Substitutions in a minibinder against phosphoserine phosphatase

The target is phosphoserine phosphatase from Pseudomonadota.

Target sequence: MRATLDGAPIDVVVQEQERRRKKILIADMDSTMIGQECIDELAEEAGLRDHVAAITARAMNGEIAFEPALRERVALLKGLPLSVIDKVISTRITLTPGGPQLVRTMRKHGAYTALVSGGFTPFTRRIAEMIGFNEERANRLIDDGTRLTGTVAEPILGREAKVEKLVEIAERLGLTPEDAIAVGDGANDLGMIQLAGTGVALHAKPAVAAQAKMRIDHGDLTALLYIQGYRKADFVQ

Starting binder sequence: RDYAVTVMMESPFTGAEIIIDFVVKPYQVVTPEDKKWAEQLQAKLREELKDIPGVTVTLEGPDEDGNYDIVITKTN

In silico complex, binder last:
Amino acid sequence: MRATLDGAPIDVVVQEQERRRKKILIADMDSTMIGQECIDELAEEAGLRDHVAAITARAMNGEIAFEPALRERVALLKGLPLSVIDKVISTRITLTPGGPQLVRTMRKHGAYTALVSGGFTPFTRRIAEMIGFNEERANRLIDDGTRLTGTVAEPILGREAKVEKLVEIAERLGLTPEDAIAVGDGANDLGMIQLAGTGVALHAKPAVAAQAKMRIDHGDLTALLYIQGYRKADFVQ
Amino acid sequence: RDYAVTVMMESPFTGAEIIIDFVVKPYQVVTPEDKKWAEQLQAKLREELKDIPGVTVTLEGPDEDGNYDIVITKTN
Repeated sequence: MRATLDGAPIDVVVQEQERRRKKILIADMDSTMIGQECIDELAEEAGLRDHVAAITARAMNGEIAFEPALRERVALLKGLPLSVIDKVISTRITLTPGGPQLVRTMRKHGAYTALVSGGFTPFTRRIAEMIGFNEERANRLIDDGTRLTGTVAEPILGREAKVEKLVEIAERLGLTPEDAIAVGDGANDLGMIQLAGTGVALHAKPAVAAQAKMRIDHGDLTALLYIQGYRKADFVQ
Repeated sequence: RDYAVTVMMESPFTGAEIIIDFVVKPYQVVTPEDKKWAEQLQAKLREELKDIPGVTVTLEGPDEDGNYDIVITKTN
């Protein structure tokens, strides 16, 4: 039995050279621009990690749809102080290596950058601010000024919202999705990844990565700069 | 159509980042630092370039200095 190349720590991307430098970046947040799932880290602070994880597993297995699963998980967070969100960001969330360089370098060269998530605006807003994204979009957790109400604002943004955001940005800028690079790790990202001119599955499970135009299994987010033809000397820290 | 190829890896000896970026030409050579990596990279490039008509990826060597070359050719 021969060892497969898939075990080697080598990423190779092949693409048309024309238009390889992109004018739009659209990126997923959880497990893509950050190392964690924000809802899981928030649940840990509430002592509910296992309960939230069970709901997530049911949704990933197709046992419940995205919207009902989101409502169940958010409901468990009722009464959680807003200060816990800041604590989770400062103590549990890590930026994926290369993320700030990716966004800041592309922005310096005139690209428009968007952070999209099936998760929540308290996190996407703060992460977009830290990294330097032009805009962010996610579901809004409703609060009473002090605590979460256990509800999410309507309409709930599902997996189609990422595709819709890509199209809206491209149209607003007089561009097309061909002008975009998209990155995510999950099945809910495949729509935007497949629509974008350069669609990248980052550290995704094999079944997801096999459906993407391009995959990065070993490198960090600076790989997305290299595949666009940027050199390390071009990187903005 | 011109195709760009980006290879991204870490040196197995130093851990340093190795980036190889090139456009597929009628003749292109890539020279890995190590025989084992040369074999792995050649196989990976062959798989990733398989859908580009007229492309071949071969491993040559060792030369008199002990180096291995991955030779990429493309016929029109």

All structures and outcomes here are computed, and none has been confirmed by experiment.

1. According to the structural model, A4N with L45I decreases binding. In the binder's first strand, Ala4 lies against target Gln17 and Arg20. Asn4 keeps the backbone hydrogen bond to target Gln15 and adds one to Arg20, but leaves Gln17. In the binder's first helix, Leu45 grazes target Val12, while Ile45 makes no lasting contact. Binder Glu17 also loses its salt bridge to target Lys232. The new hydrogen bond apparently cannot offset the losses.

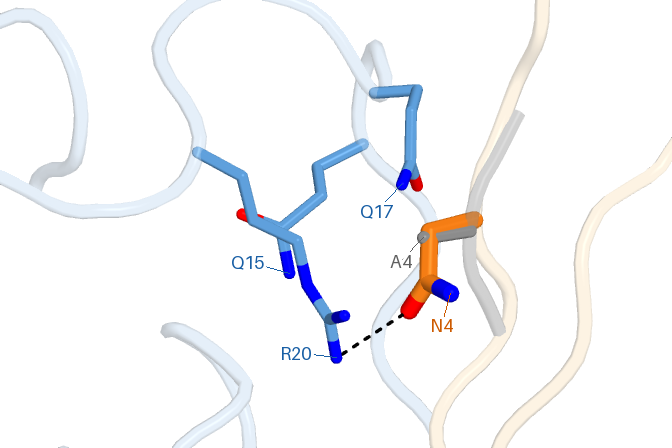
A4N beside target Gln15, Gln17 and Arg20, with the old side chain gray, the new one orange and target residues blue. These views use one predicted model apiece and draw its polar contacts as dashes; the text counts only contacts that most of the models share.

2. For V23E with I52T, the predicted result is worse than for the working design, still the starting sequence. Val23, in the binder's second strand, rests on target Gln17, and Ile52, in a loop, brushes target Val14. Neither replacement holds a contact. Exchanging nonpolar side chains for polar ones plausibly costs packing, though the substitutions cannot be judged separately.

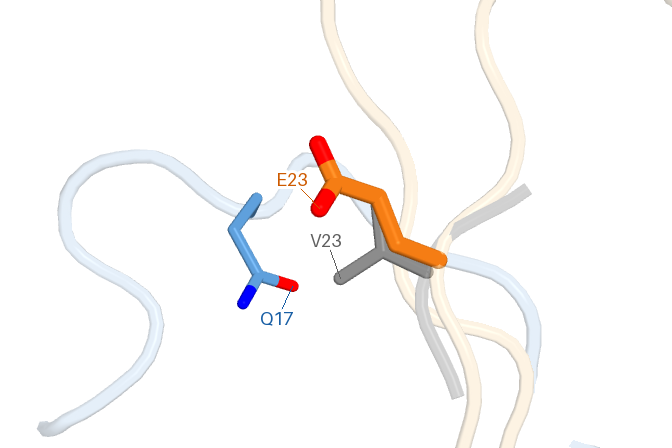
V23E beside target Gln17.

3. Introducing K44I gives essentially no shift in predicted binding. From the binder's first helix, Lys44 meets target Val12, presumably through its hydrocarbon stem. Ile44 reaches target Leu5 and Ile10 as well. The wider nonpolar contact brings no evident gain, and the working design keeps lysine.

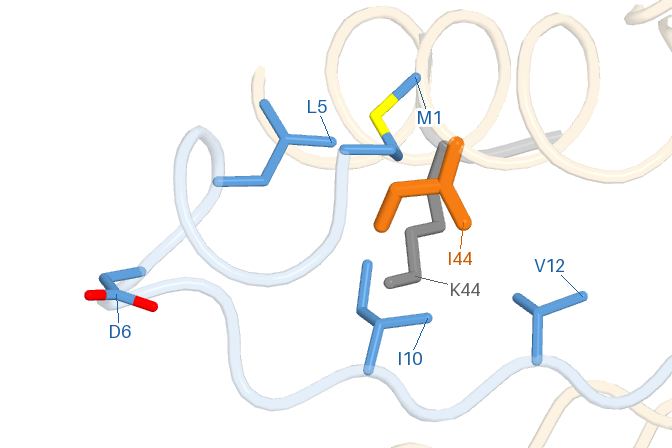
K44I among target Met1, Leu5, Asp6, Ile10 and Val12.

4. In the E48D mutant, predicted binding is far weaker than in the working design. Glu48, one turn further along the binder helix, lies against target Val12. With Asp48 the complex cannot be modelled reliably, so the new contacts are unknown. Aspartate keeps the charge but is a methylene shorter, which suggests that reach matters here.

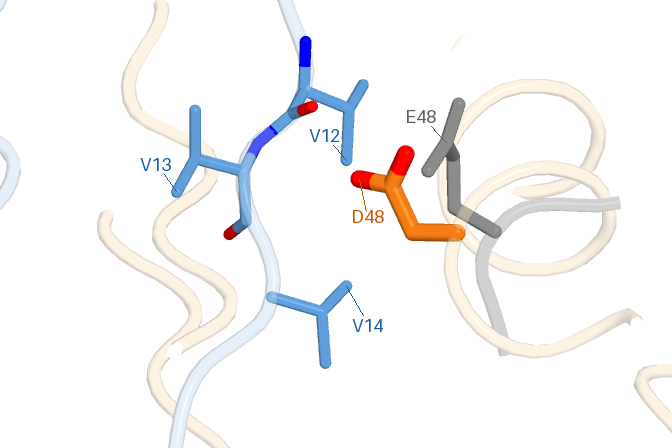
E48D near target Val12, Val13 and Val14, with the mutant laid onto the earlier design's pose.

5. Y3K with M8L appears strongly unfavorable to predicted binding. Both lie in the binder's first strand. Tyr3 covers target Val14 and Glu16, whereas Lys3 retains only Glu16 and forms no salt bridge with it. Met8 fits against target Asp11, Ala223, Tyr226 and Ile227. The shorter, branched Leu8 keeps the backbone hydrogen bond to Asp11 but misses Ile227. Either loss of nonpolar contact could contribute.

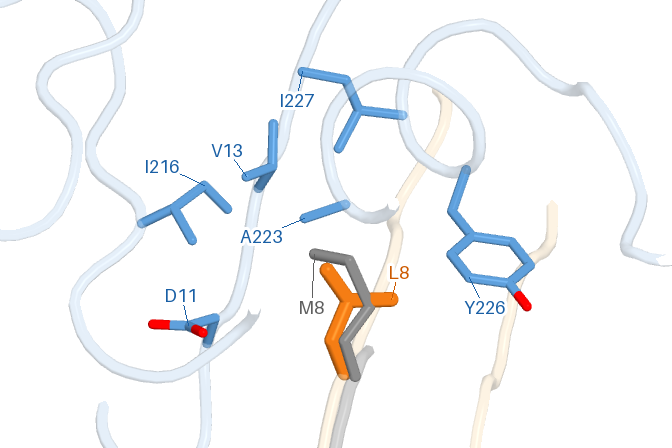
M8L among target Asp11, Val13, Ile216, Ala223, Tyr226 and Ile227.

6. The model indicates that L49N decreases binding. Leu49, in the binder helix, sits against target Val14, and Asn49 finds no stable partner. The binder shifts, with its Leu41 leaving target Ile10 and its Lys44 and Glu48 leaving target Val12. Leucine probably helps seat the helix on a nonpolar surface that offers an amide little.

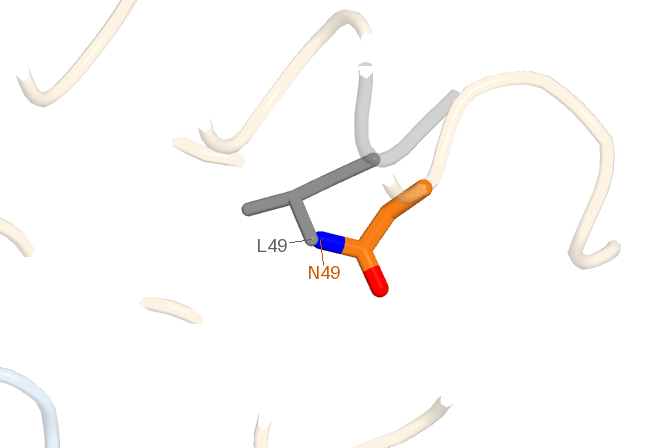
L49N, with the old binder laid onto the new pose and no target residue near enough to draw.

7. Set against the working design, W37Y is predicted to bind better. Trp37, in the binder's first helix, lies on target Pro9 and Ile10, and Tyr37 meets the same residues. The smaller aromatic ring may fit more comfortably, but the unchanged contacts do not explain the gain. W37Y enters the working design.

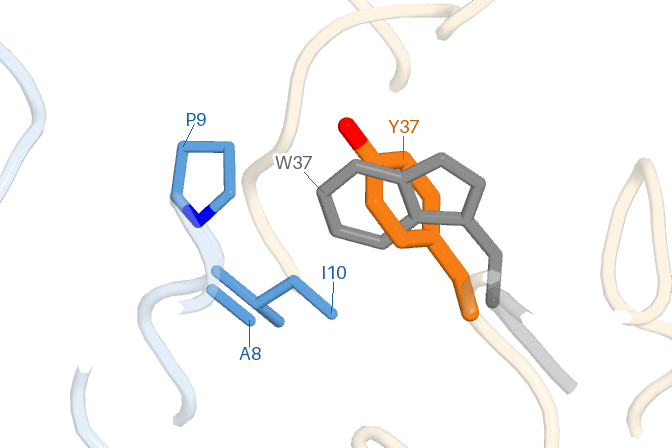
W37Y beside target Ala8, Pro9 and Ile10.

8. Introducing L41W brings a steep decline in predicted binding. Leu41, one helical turn from binder Tyr37, touches target Ile10. Trp41 does too, but Tyr37 loses its own contact with that residue. The bulky indole seems to crowd its neighbor away from a shared partner.

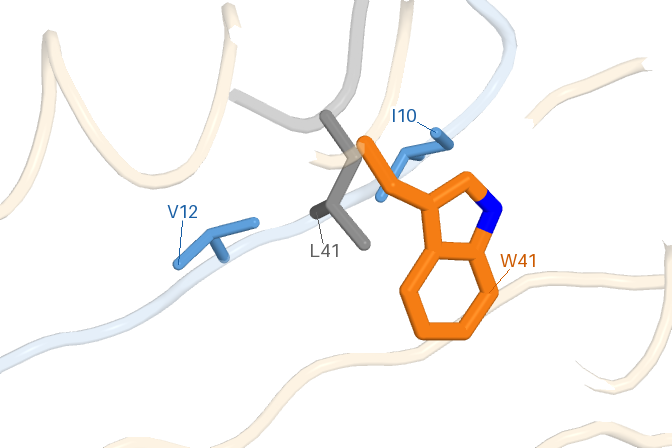
L41W beside target Ile10 and Val12.

9. In the mutant carrying M9V and E48Y, the modelled association is much weaker than in the working design. Met9, in the binder's first strand, meets target Ile10, and helical Glu48 meets target Val12. The mutant yields no dependable placement. Valine shortens one side chain and tyrosine enlarges the other, and either could spoil the fit.

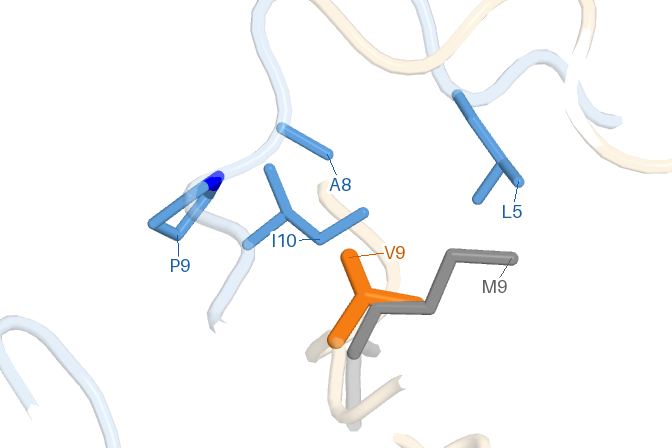
M9V near target Leu5, Ala8, Pro9 and Ile10.

10. Placed in the working design, D2E appears highly unfavorable to predicted binding. Asp2, in the binder's opening loop, forms a backbone hydrogen bond with target Gln17, and Glu2 preserves it. Yet the binder moves, its Tyr37 leaving target Pro9 and Ile10 and its Gln40 leaving target Ala8. The local contacts do not explain these distant losses.

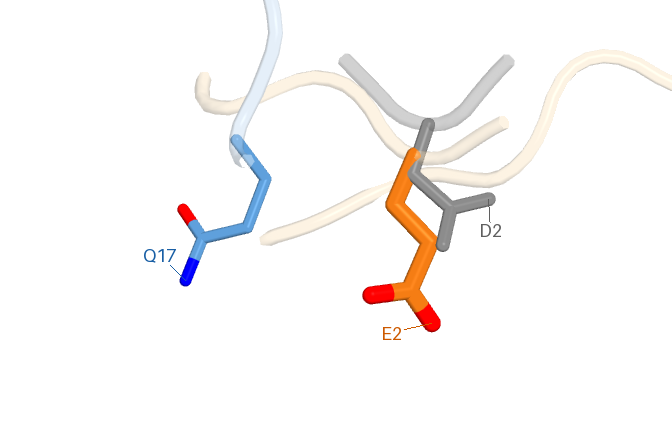
D2E beside target Gln17.

11. According to the model, Y3R with M9G sharply decreases binding. At opposite ends of the binder's first strand, Tyr3 contacts target Val14 and Glu16, and Met9 contacts target Ile10. No trustworthy complex emerges for the mutant. Arginine removes an aromatic face, while glycine removes a side chain and may loosen the strand, so the cause remains unassigned.

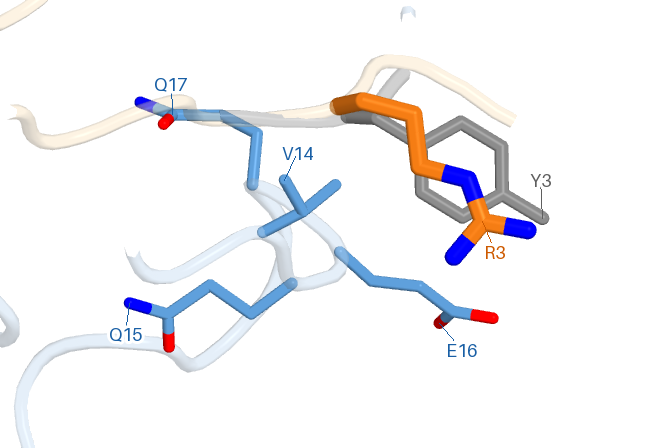
Y3R near target Val14, Gln15, Glu16 and Gln17.

12. For V7Y, the computed outcome is far worse than for the working design. Val7, midway along the binder's first strand, nestles against target Val12. Tyr7 only skims target Asp11 and Val12, and binder Tyr37 comes away from target Pro9 and Ile10. A large ring probably lacks room here and disturbs the adjoining helix.

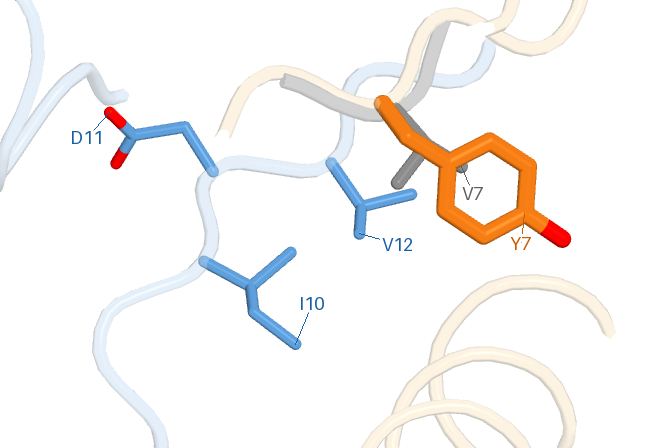
V7Y beside target Ile10, Asp11 and Val12.

13. Introducing M9Y produces a large drop in predicted binding. In the binder strand, Tyr9 contacts target Ile10 as Met9 does, but the binder is displaced. Its Tyr37 loses target Pro9 and Ile10, and its Gln40 loses target Ala8. Since the mutants containing valine or glycine here also fare badly, methionine may supply a useful combination of length and flexibility.

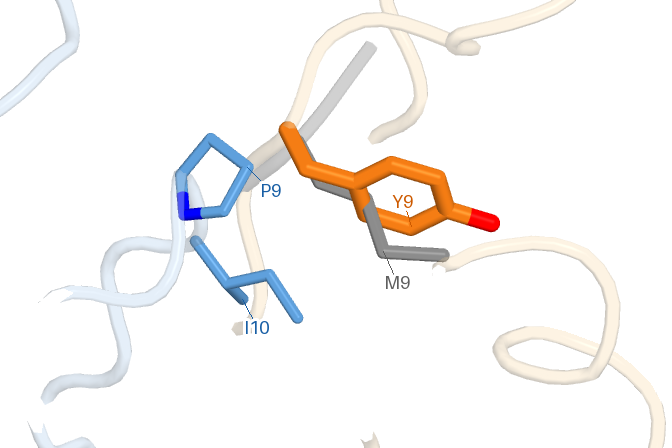
M9Y beside target Pro9 and Ile10.

14. With D2E and P53E together, predicted binding is about as strong as in the working design. Glu2 again keeps the backbone hydrogen bond to target Gln17. Binder position 53, in a loop, has no persistent target contact as either proline or glutamate. Binder Gln40 gains a hydrogen bond to the backbone of target Ala8. The penalty of D2E alone is absent, for no visible reason, and neither substitution is retained.

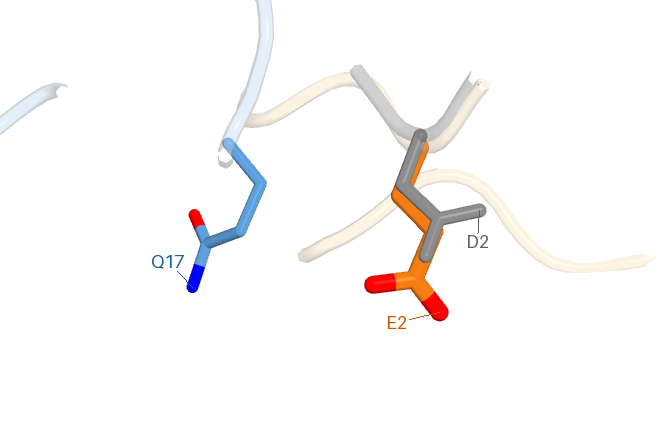
D2E beside target Gln17.

15. D21Q appears very unfavorable to predicted binding. Asp21, in the binder's second strand, forms a salt bridge with target Arg20. Neutral Gln21 instead hydrogen-bonds to the backbone of target Tyr226. Binder Thr6 loses its hydrogen bond to Arg20, and binder Tyr37 and Gln40 leave target Pro9 and Ala8, respectively. The negative charge likely both attracts the arginine and positions it for Thr6.

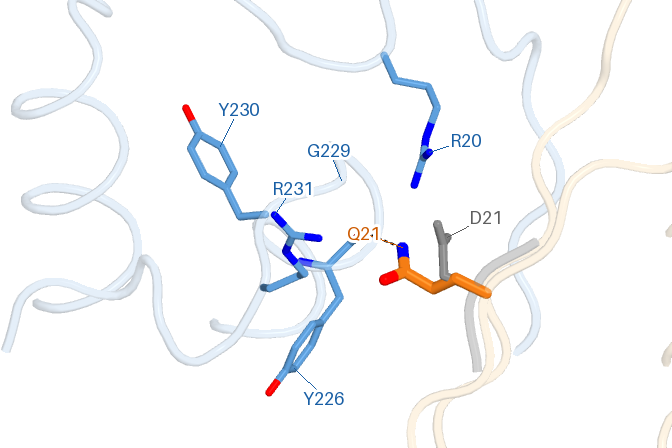
D21Q among target Arg20, Tyr226, Gly229, Tyr230 and Arg231.

16. In the model, V7I with I52V leaves binding essentially unaffected. Ile7, in the binder strand, trades the packing of Val7 on target Val12 for glancing contact with target Ile10, Asp11 and Val12. In the binder loop, Val52 brushes target Val14 as Ile52 does. These small aliphatic exchanges seem tolerated together, and the working design is unchanged.

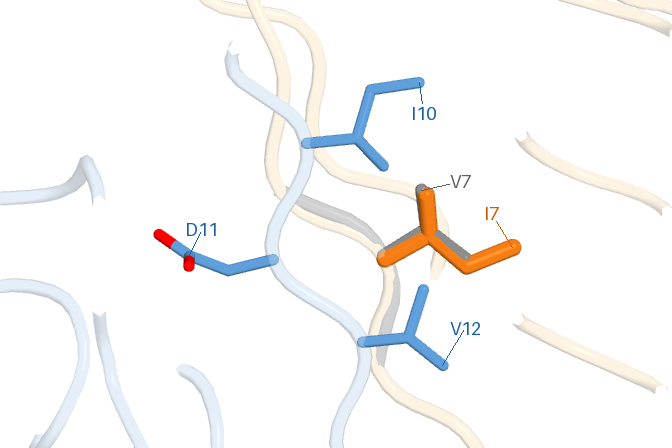
V7I beside target Ile10, Asp11 and Val12.

17. Against the working design, D2E with P32I is predicted to bind far better. Glu2 keeps the backbone hydrogen bond to target Gln17, and position 32, in the binder's third strand, makes no sustained target contact before or after. Binder Gln40 now touches target Gly7 and hydrogen-bonds to the backbone of target Ala8, while binder Glu48 gains target Val14 as binder Tyr3 loses it. Because D2E alone fares badly, P32I evidently matters in this pairing, perhaps by freeing the backbone ahead of the helix, though it is untested alone. Both substitutions enter the working design.

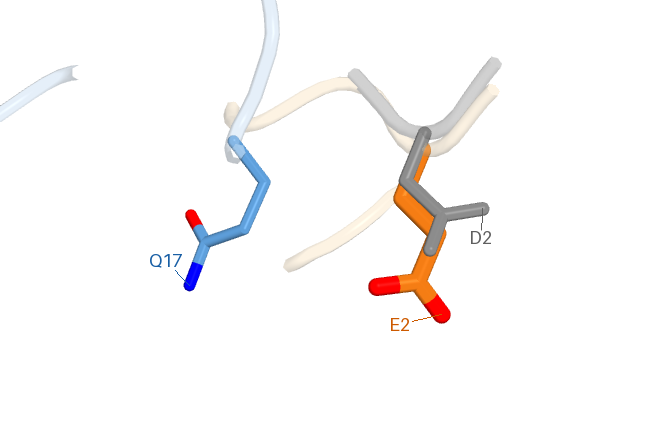
D2E beside target Gln17.

18. Introducing E10G with L45I gives a large decline in predicted binding. Gly10, in the binder's first strand, keeps the backbone hydrogen bond of Glu10 to target Pro9, and helical Ile45 grazes target Val12 as Leu45 does. Binder Tyr3, Val7 and Met9 gain contacts, but binder Ala4 leaves target Gln17 and binder Thr6 leaves target Tyr226 and Ile227. Glycine may slacken the strand, although L45I also figures in the weaker mutant 1, so neither can be singled out.

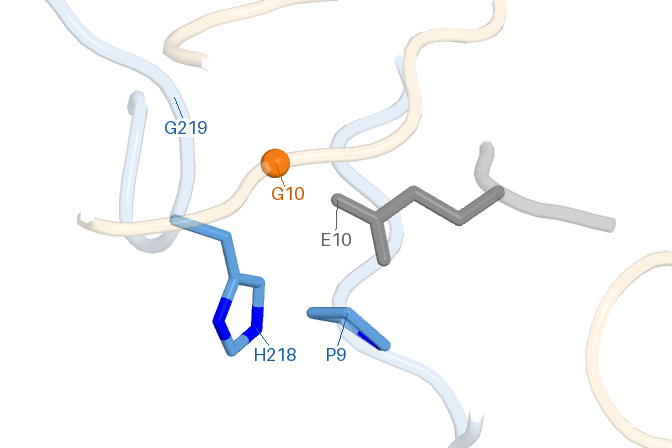
E10G near target Pro9, His218 and Gly219, with the old binder laid onto the new pose.

The best design overall is mutant 17, which carries D2E, P32I and W37Y. Its interface is modelled with confidence, and its predicted binding is far better than that of the starting binder.

Final binder sequence: REYAVTVMMESPFTGAEIIIDFVVKPYQVVTIEDKKYAEQLQAKLREELKDIPGVTVTLEGPDEDGNYDIVITKTN

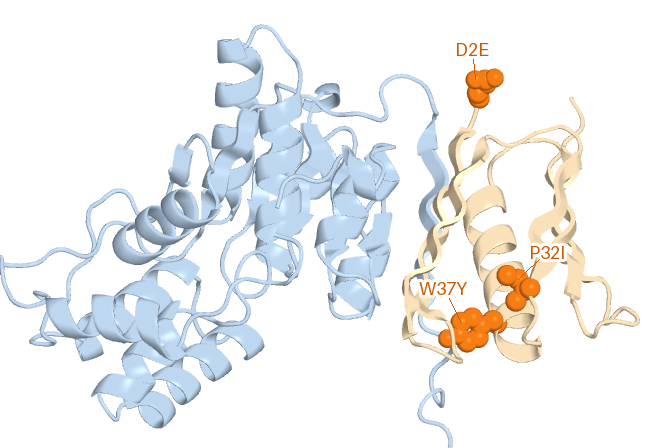
The whole final complex, with the target pale blue, the binder pale orange and the side chains that differ from the start as orange spheres.

The predictions favor a binder strand that pairs with the target from Pro9 to Gln17, using the backbone at binder positions 2, 4, 6, 8 and 10. On one side, binder Thr6, Met8, Glu17 and Ile19 meet target Tyr226, with Met8 also reaching target Ala223 and Ile227. Target Arg20 appears to call for an acidic partner at binder position 21, supported by Thr6.

On the other side, target Ile10, Val12 and Val14 favor nonpolar surfaces of moderate size. The binder supplies these through a small aliphatic residue at 7, methionine at 9, leucine at 41 and 49, and the stem of Glu48. Tyrosine is preferred to tryptophan at binder position 37, Gln40 engages target Gly7 and Ala8, and position 44 accepts lysine or isoleucine. Glu2 is favored only alongside Ile32.

The predictions argue against bulky rings at binder positions 7, 9 and 41, a shorter acid at 48, a polar amide at 49 and loss of the charge at 21. Basic residues at 3 and glycine in the pairing strand are also suspect, although that evidence comes only from double mutants.